# Reshaping a nanobody against a RelE/ParE family toxin

The target is a type II toxin-antitoxin system RelE/ParE family toxin, possibly a single domain of it.

Target sequence: MAFKSVTTSYFDKKFSKLTNKNETFKRQVINKLKEIRQHPEIGEPKSHALRGLRGLHISEHFVVVYLIFKDYVIFINLDHHDKAYDPNTMKRLIRRLLEDERLLAALEISDITVDDFARFVTTVGT

Starting nanobody, numbered sequentially along the chain: EVQLVESGGGLVQAGGFLRLSCELRGSTFDNYAMAWFRQAPGKEREFVAGMGESTEYGEFVKGRFTISRDNAKSTVYLQMSSLKPEDTAIYFCARSFSFFVSPEESQYYYWGRGTQVTVSS

The predicted pose of the binder on its target:
Amino acid sequence: MAFKSVTTSYFDKKFSKLTNKNETFKRQVINKLKEIRQHPEIGEPKSHALRGLRGLHISEHFVVVYLIFKDYVIFINLDHHDKAYDPNTMKRLIRRLLEDERLLAALEISDITVDDFARFVTTVGT
Amino acid sequence: EVQLVESGGGLVQAGGFLRLSCELRGSTFDNYAMAWFRQAPGKEREFVAGMGESTEYGEFVKGRFTISRDNAKSTVYLQMSSLKPEDTAIYFCARSFSFFVSPEESQYYYWGRGTQVTVSS
């Protein structure tokens, strides 16, 4: 199955902030995102408050956090491993998925309804 | 409504130059990847060049084309040089859902109508 990738507005801001002055790290992140798109299952599935999320180390210190929905990989956070899974941050980011206009536009073009996505979002972080 | 409007195509002799433009209308010009694809009659659409977090070119380009952008005009350009009859095609502008560039057309969700480039021998 060929997956499509989407980055959230929050992910884009974190990516820009963390990679702006470090070209080597930027390349590492981009290569890992491509790898995840090709093989979304390689990230560690999370449980409990983070149920439904997956995480994958990019380096010793940093993690990308993402979701898989239908044929999409949705990248939602990039941060130091001490911060990437903060439950309050993740809860807020999950709630805001339904407000991310670019993500919703991508789903609509693929004939995925907002209701289907909303039902999926309710399963995250049970 | 989001629109991609290509222009700059036409008829040119082999060895000639063209600059294609793609203007993004109805949305904020951002860092999400934009790309040029082309399709010759009877052939599949193929990746020409893309610009986002990185700049990438199809292997057949071999330094002849350059992609660039002008944020103030919300426009992406394809500067084509050393044109060959094999470059004859409809050139399409496309916009993706992320900042990284892909040669796969399935990663692009908005498409322009295309602009014809015809290169005579």
């Amino acid at each position: 199955m060929a997956f499509k990738s989407v980055t959230t507005s929050y992910f884009d801001k974190k990516f820009s902030k963390l990679t702006n002055k470090n070209e080597t790290f930027k390349r590492q992140v981009i290569n890992k995102l491509k790898e995840i798109r090709q093989h979304p299952e390689i990230g560690e599935p999370k449980s409990h408050a983070l149920r439904g999320l997956r995480g994958l180390h990019i380096s010793e210190h940093f993690v990308v956090v993402y979701l898989i929905f239908k044929d999409y990989v949705i990248f939602i956070n990039l941060d130091h491993h001490d911060k990437a899974y903060d439950p309050n941050t993740m809860k807020r980011l999950i709630r805001r998925l339904l407000e991310d206009e670019r993500l919703l536009a991508a789903l609509e073009i693929s004939d995925i309804t907002v209701d289907d996505f909303a039902r999926f979002v309710t399963t995250v972080g049970t | 409504e989001v629109q991609l409007v290509e222009s700059g195509g036409g008829l040119v002799q082999a060895g000639g130059f063209l600059r294609l433009s793609c203007e993004l209308r109805g949305s904020t010009f951002d860092n999400y990847a934009m790309a040029w694809f082309r399709q010759a009659p009877g052939k599949e659409r193929e990746f020409v060049a893309g610009m986002g977090e990185s700049t990438e070119y199809g292997e057949f380009v071999k330094g002849r084309f350059t992609i660039s952008r002008d944020n103030a005009k919300s426009t992406v350009y394809l500067q084509m040089s050393s044109l060959k009859p094999e470059d004859t095609a409809i050139y399409f502008c496309a916009r993706s859902f992320s900042f990284f560039v892909s040669p796969e057309e399935s990663q692009y969700y908005y498409w322009g109508r295309g602009t014809q480039v015809t290169v005579s021998s």

All structures and outcomes here were computed, and no affinity was measured.

## 1. F100L

The nanobody's F100, in CDR3, lay against the toxin's strand residue S5 and helix residue L33. With leucine there, predicted affinity rose sharply, and the variant became the parent.

L100 kept L33 and traded S5 for the toxin's I30, while the nanobody's S98 gained a hydrogen bond to S5. Leucine probably fitted this greasy helix face better than a rigid ring, enough to outweigh a lost salt bridge between the nanobody's E104 and the toxin's R37.

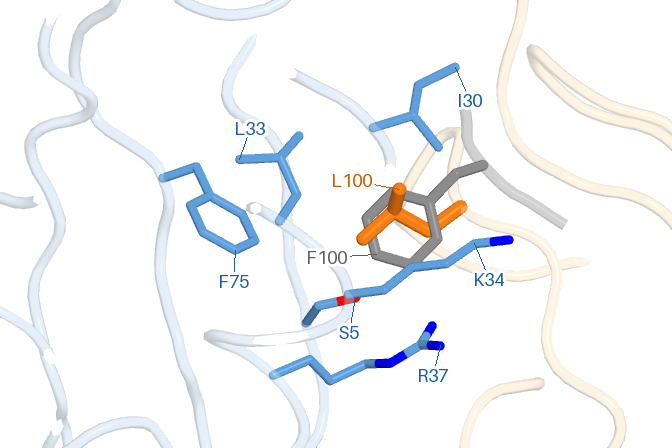
F100L near toxin S5, I30 and L33, with the old side chain gray, the new one orange and the target's residues blue. Only one of the repeated predictions is pictured each time, with dashes for its possible hydrogen bonds; the text goes by what most predictions agree on, which may be fewer bonds.

## 2. F97V and L100I

In CDR3, F97 touched the toxin's V6, A105, A106 and I109 and paired backbones with T7, while L100 met I30 and L33. The variant ranked far lower and was dropped.

V97 held only V6 and A106 and lost the backbone bond; I100 exchanged I30 for K34. Valine may have been too short to span strand and helix, though isoleucine could share the blame.

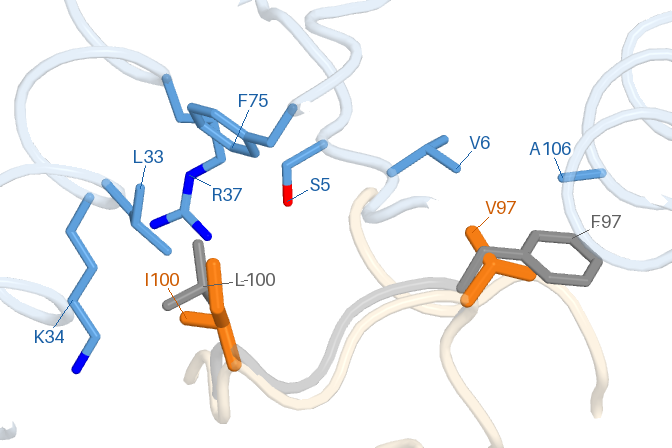
F97V and L100I beside toxin V6, L33, K34 and A106.

## 3. N31Y, Y32M and F99Y

In CDR1, N31 grazed the toxin's D12, and Y32 hydrogen-bonded to R102 and the T7 backbone. CDR3's F99 nestled among toxin T7, F11, D12, F15 and L33. Together, the changes were predicted to bind much worse, so the parent stayed.

No reliable complex emerged. Losing Y32's hydrogen bonds or pushing a hydroxyl into a largely nonpolar site might explain it, but the changes could not be separated.

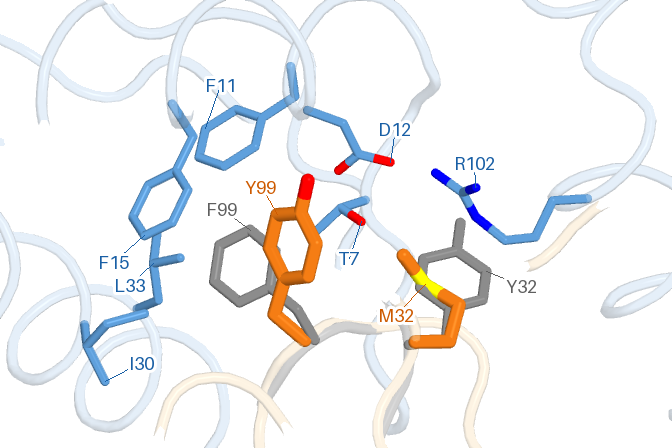
F99Y and Y32M with toxin T7, F11, F15 and R102.

## 4. E53A and Y109L

E53, in CDR2, touched the toxin's F15 and formed a salt bridge with K26. Y109, in CDR3, rested on toxin K4, Y72 and I109. This pair ranked higher and was carried forward.

A53 gave up the salt bridge but met both F15 and I30, nonpolar neighbors that plausibly preferred a methyl group to a carboxylate. L109 swapped Y72 for A106, and the nanobody's F99 gained a backbone hydrogen bond to toxin T7. Either change could have driven the gain.

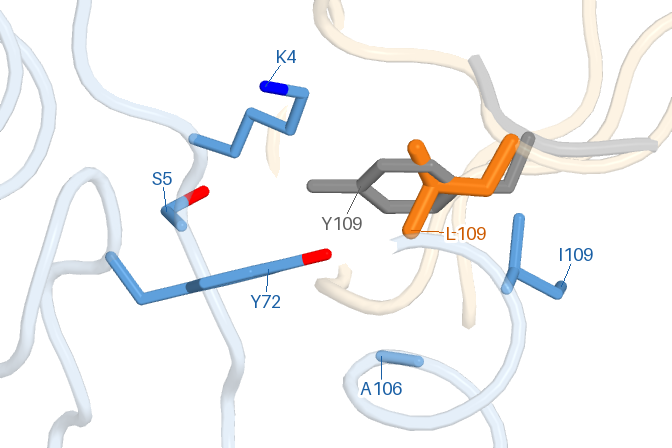
Y109L among toxin K4, Y72, A106 and I109.

## 5. Y32R and Q107K

The nanobody's Y32 touched toxin R102 and bonded to the T7 backbone. Q107, in CDR3, hydrogen-bonded to the backbone of toxin F3 and S5 and leaned on R37. Predicted affinity fell steeply, and neither change was kept.

The variant had no dependable pose. Both changes put positive charge near a toxin arginine, so repulsion was a plausible cause. Lysine also lacks glutamine's ability to both donate and accept hydrogen bonds.

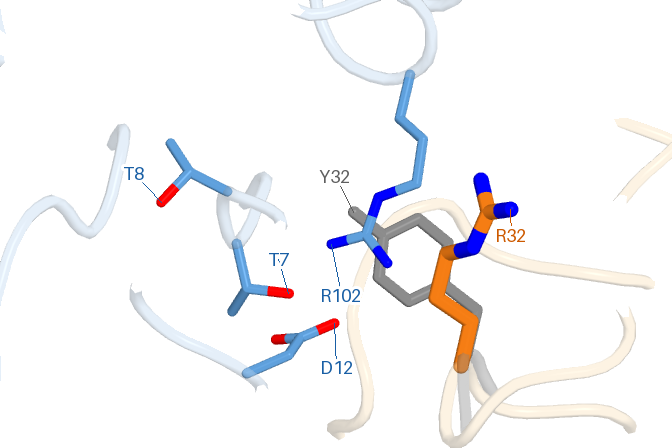
Y32R near toxin T7, D12 and R102.

## 6. Y110K

CDR3's Y110 contacted only the toxin's I109. Lysine left the ranking essentially unchanged, and the parent was retained.

K110 still touched I109, perhaps through its hydrocarbon stem. The ring appeared dispensable here.

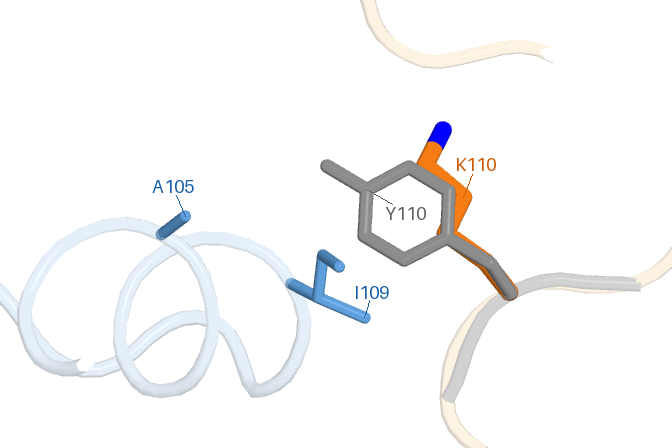
Y110K next to toxin A105 and I109.

## 7. L100D

The nanobody's L100 sat against toxin I30, L33 and K34. The aspartate variant ranked far worse and was set aside.

It could not be placed on the toxin with confidence. Despite the positive K34 nearby, burying a short, charged side chain against I30 and L33 was probably too costly.

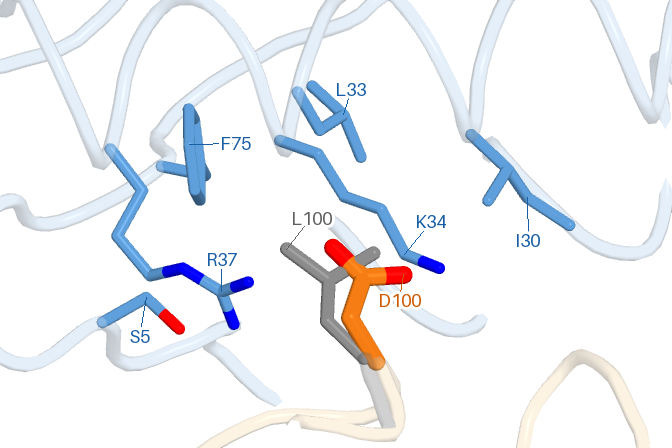
L100D laid onto the parent's pose, near toxin I30, L33 and K34.

## 8. D30E

D30, in CDR1, made a salt bridge with the toxin's R102. Lengthening it to glutamate made no real difference to predicted affinity, so the parent stood.

E30 found no stable partner, and the nanobody's Y32 lost its bond to the toxin's T7 backbone. Neither interaction seemed to be contributing much.

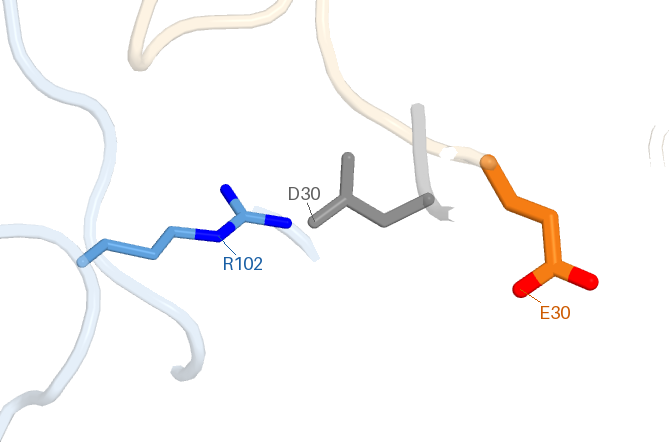
D30E and toxin R102.

## 9. F99I and L109F

In CDR3, F99 touched toxin T7, F11, D12, F15 and L33, while L109 touched K4, A106 and I109. The variant was predicted to bind better and took over as parent.

I99 kept the backbone bond to T7, but otherwise met only D12 and F15. F109 added Y72 to leucine's partners, and the nanobody's F97 regained toxin V6. Fuller coverage at 109 may have outweighed the losses at 99, or isoleucine may have favored the extended backbone needed for strand pairing.

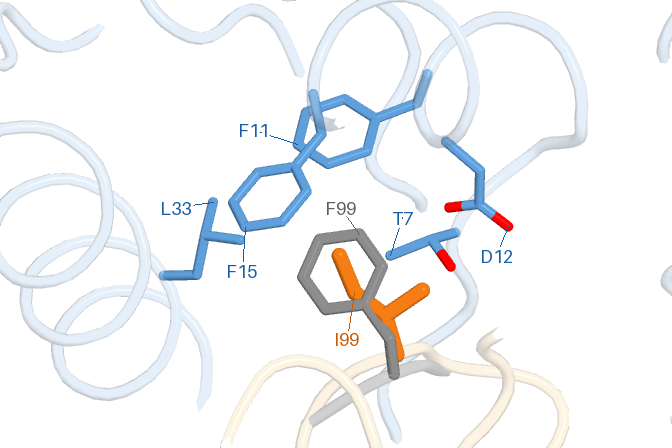
F99I beside toxin T7, F11, D12, F15 and L33.

## 10. E56W and I99L

CDR2's E56 formed a salt bridge with the toxin's K34. CDR3's I99 contacted D12 and F15 and bonded to T7. The combination ranked much lower and was discarded.

W56 only brushed K34, whereas L99 kept the T7 bond and extended to F11. The missing salt bridge was the more visible suspect, although leucine could also have shifted the loop unfavorably.

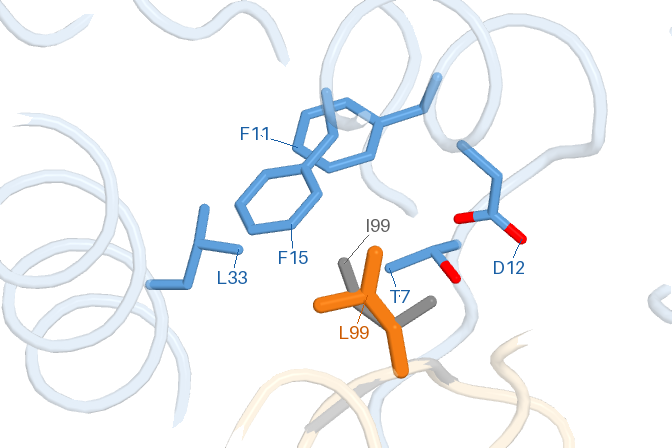
I99L with toxin T7, F11, D12 and F15.

## 11. D30N, Y32L and F97L

In CDR1, D30 paired with toxin R102, and Y32 touched R102 and bonded to the T7 backbone. CDR3's F97 lay across V6, R102, A105 and A106. Predicted affinity rose, making this variant the new parent.

N30 lost the salt bridge, and L32 kept R102 without the hydrogen bond. L97 preserved phenylalanine's partners and its backbone pairing with T7, while the nanobody's S98 picked up toxin V6. Smaller side chains may have let CDR3 settle more snugly, but no single change could be credited.

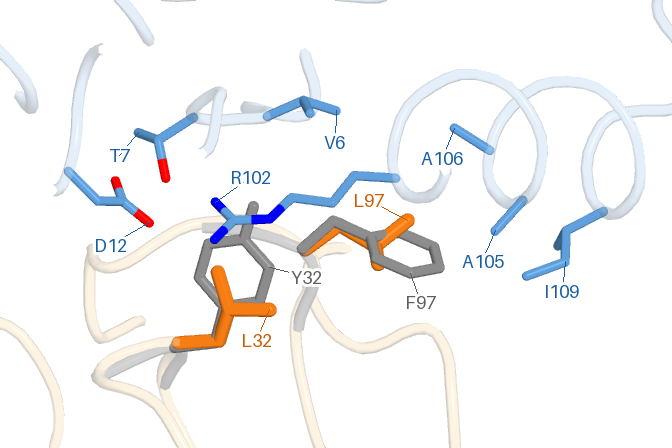
F97L and Y32L near toxin V6, T7, R102 and A106.

## 12. L100F and F109Y

These changes restored starting residues in CDR3, where L100 now touched toxin L33 and K34, and F109 touched K4, Y72, A106 and I109. The variant was predicted to bind far worse and went no further.

F100 left K34 and reached T7, F11, F15 and I30. Y109 lost K4 but bonded to the S5 backbone. These new contacts did not explain the drop, although the first variant had already suggested that phenylalanine fitted poorly at 100.

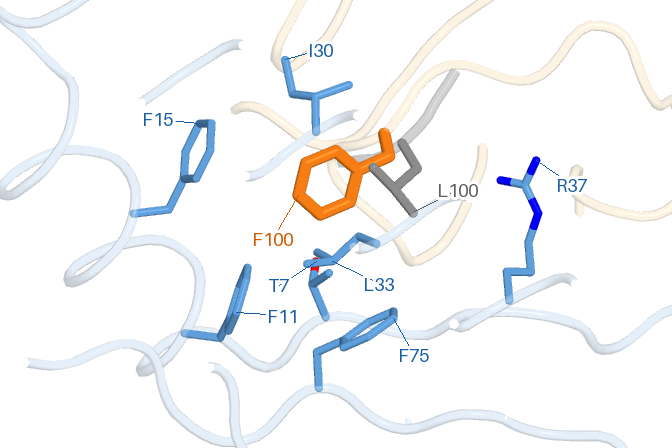
L100F among toxin T7, F11, F15, I30 and L33.

## 13. S54V and S98Q

CDR2's S54 skimmed toxin I30 and K34. CDR3's S98 hydrogen-bonded to S5 and lay along V6. The variant ranked worse, leaving the parent in place.

V54 contacted R27 and I30, and Q98 kept serine's interactions while adding T7. Crowding was possible, but the contacts showed no clear cause.

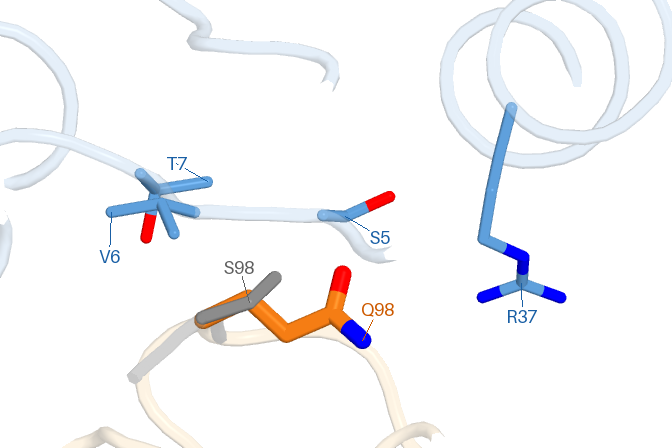
S98Q alongside toxin S5, V6 and T7.

## 14. E56I and Q107K

The nanobody's E56 paired with toxin K34, while Q107 touched K4 and bonded to the F3 and S5 backbone. A large fall in predicted affinity followed, and both changes were abandoned.

No convincing pose was found. Removing an acid and adding a base probably suited this lysine-bearing surface badly. Q107K had now appeared twice without a reliable complex, though never alone.

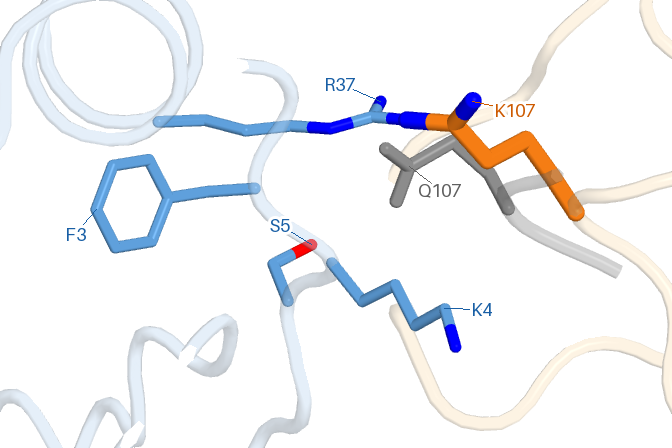
Q107K near toxin F3, K4 and S5.

## 15. S106D and Y110N

In CDR3, S106 made only glancing contact with toxin K4, as did Y110 with A105 and I109. The variant ranked about level with the parent, which was kept.

D106 hovered near A2 and K4 without forming a salt bridge, N110 had no lasting contact, and the nanobody's F109 lost toxin A106. Both changed positions seemed too peripheral to matter much.

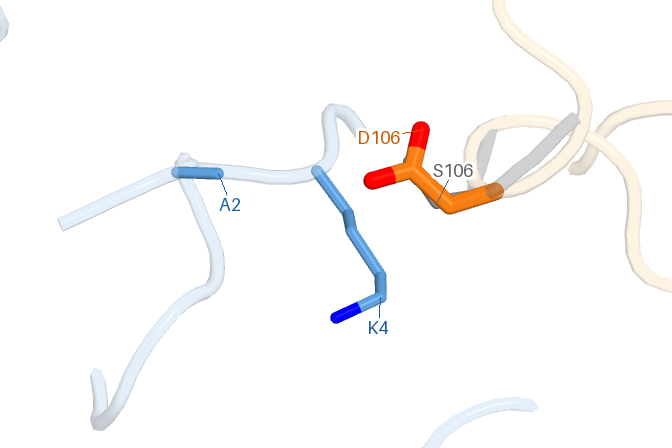
S106D near toxin A2 and K4.

## 16. A53F, L97H and V101W

CDR2's A53 met toxin F15 and I30. In CDR3, L97 covered V6, R102, A105 and A106, and V101 grazed K34 and R37. This variant ranked far lower and was not adopted.

F53 traded F15 for K26, H97 lost A105 but bonded to the R102 backbone, and W101 remained marginal. The salt bridge from the nanobody's E56 to toxin K34 also disappeared. Added bulk may have displaced the loops, and histidine may have been too polar for its site.

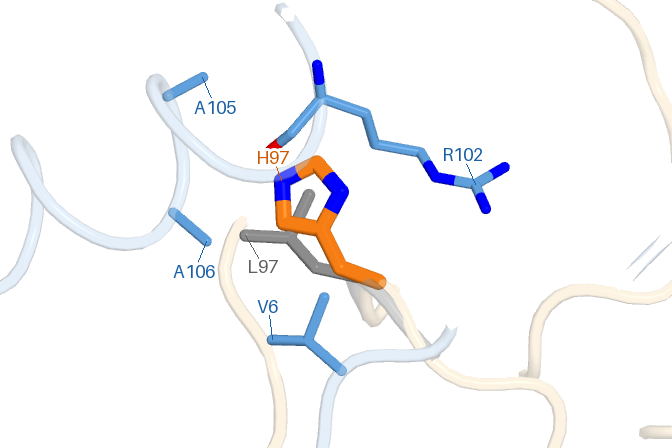
L97H among toxin V6, R102, A105 and A106.

## 17. S98T and L100R

CDR3's S98 bonded to toxin S5 and touched V6, while L100 rested on L33 and K34. Predicted affinity dropped heavily, and the parent remained.

The complex could not be modelled reliably. Arginine was the likelier culprit, bringing positive charge to a hydrophobic site beside toxin K34 and R37, though threonine's effect was not isolated.

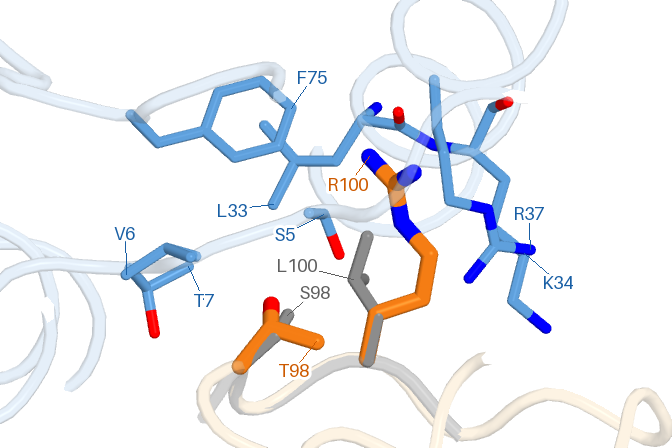
L100R and S98T laid onto the parent's pose, near toxin S5, L33, K34 and R37.

## 18. A53Q and I99W

The nanobody's A53 touched toxin F15 and I30, and I99 touched D12 and F15 while bonding through its backbone to T7. The pair ranked much worse and was rejected.

Q53 lost I30 but made a backbone bond to K26. W99 reached F11 and L33 and bonded to D12, yet lost the T7 backbone bond, and the nanobody's L97 and S98 both left toxin V6. The large ring may have pried CDR3 off the strand.

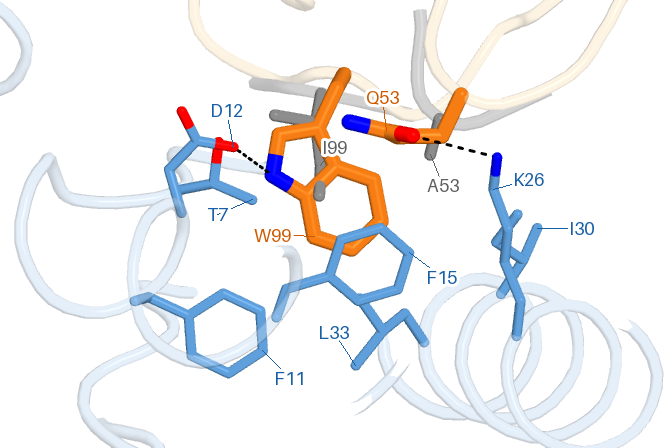
I99W and A53Q with toxin T7, D12, F15, K26 and I30.

## The final design

Variant 11 was the best overall, ranking far above the start with a confidently predicted interface. It carried D30N, Y32L, E53A, F97L, F99I, F100L and Y109F.

Final sequence: EVQLVESGGGLVQAGGFLRLSCELRGSTFNNLAMAWFRQAPGKEREFVAGMGASTEYGEFVKGRFTISRDNAKSTVYLQMSSLKPEDTAIYFCARSLSILVSPEESQYFYWGRGTQVTVSS

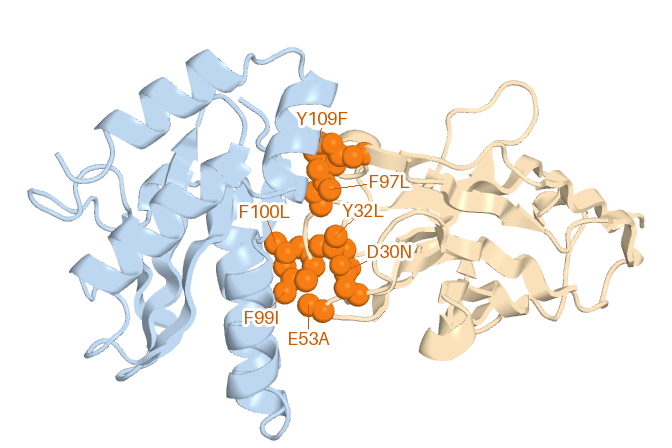
The whole final complex, with the toxin pale blue, the nanobody pale orange and side chains that differ from the start as orange spheres.

## What this target wants

The predictions favored a CDR3 lying along the toxin's S5–T7 strand, with backbone bonds from nanobody positions 97 and 99, a small serine at 98, and Q107 bonding to the backbone of toxin F3 and S5.

Around that pairing, they favored medium-sized hydrophobic side chains: leucine at 97 against toxin V6, A105 and A106, isoleucine at 99 against F15, and leucine at 100 against L33. The preference at 100 was the clearest, because that position was changed alone. A ring was welcome at 109, where phenylalanine spanned toxin K4, Y72, A106 and I109.

Outside CDR3, the top design had alanine at 53 facing toxin F15 and I30, glutamate at 56 pairing with K34, and leucine at 32 against R102. Nanobody positions 30, 106 and 110 appeared tolerant.

The predictions argued against charge or a ring at 100. More tentatively, since these changes came in combinations, they disfavored positive charge at 32 or 107, losing the acid at 56, valine or histidine at 97, and extra bulk at 53, 98 or 99. Several variants gained contacts and still ranked lower, so fit appeared to matter more than reach.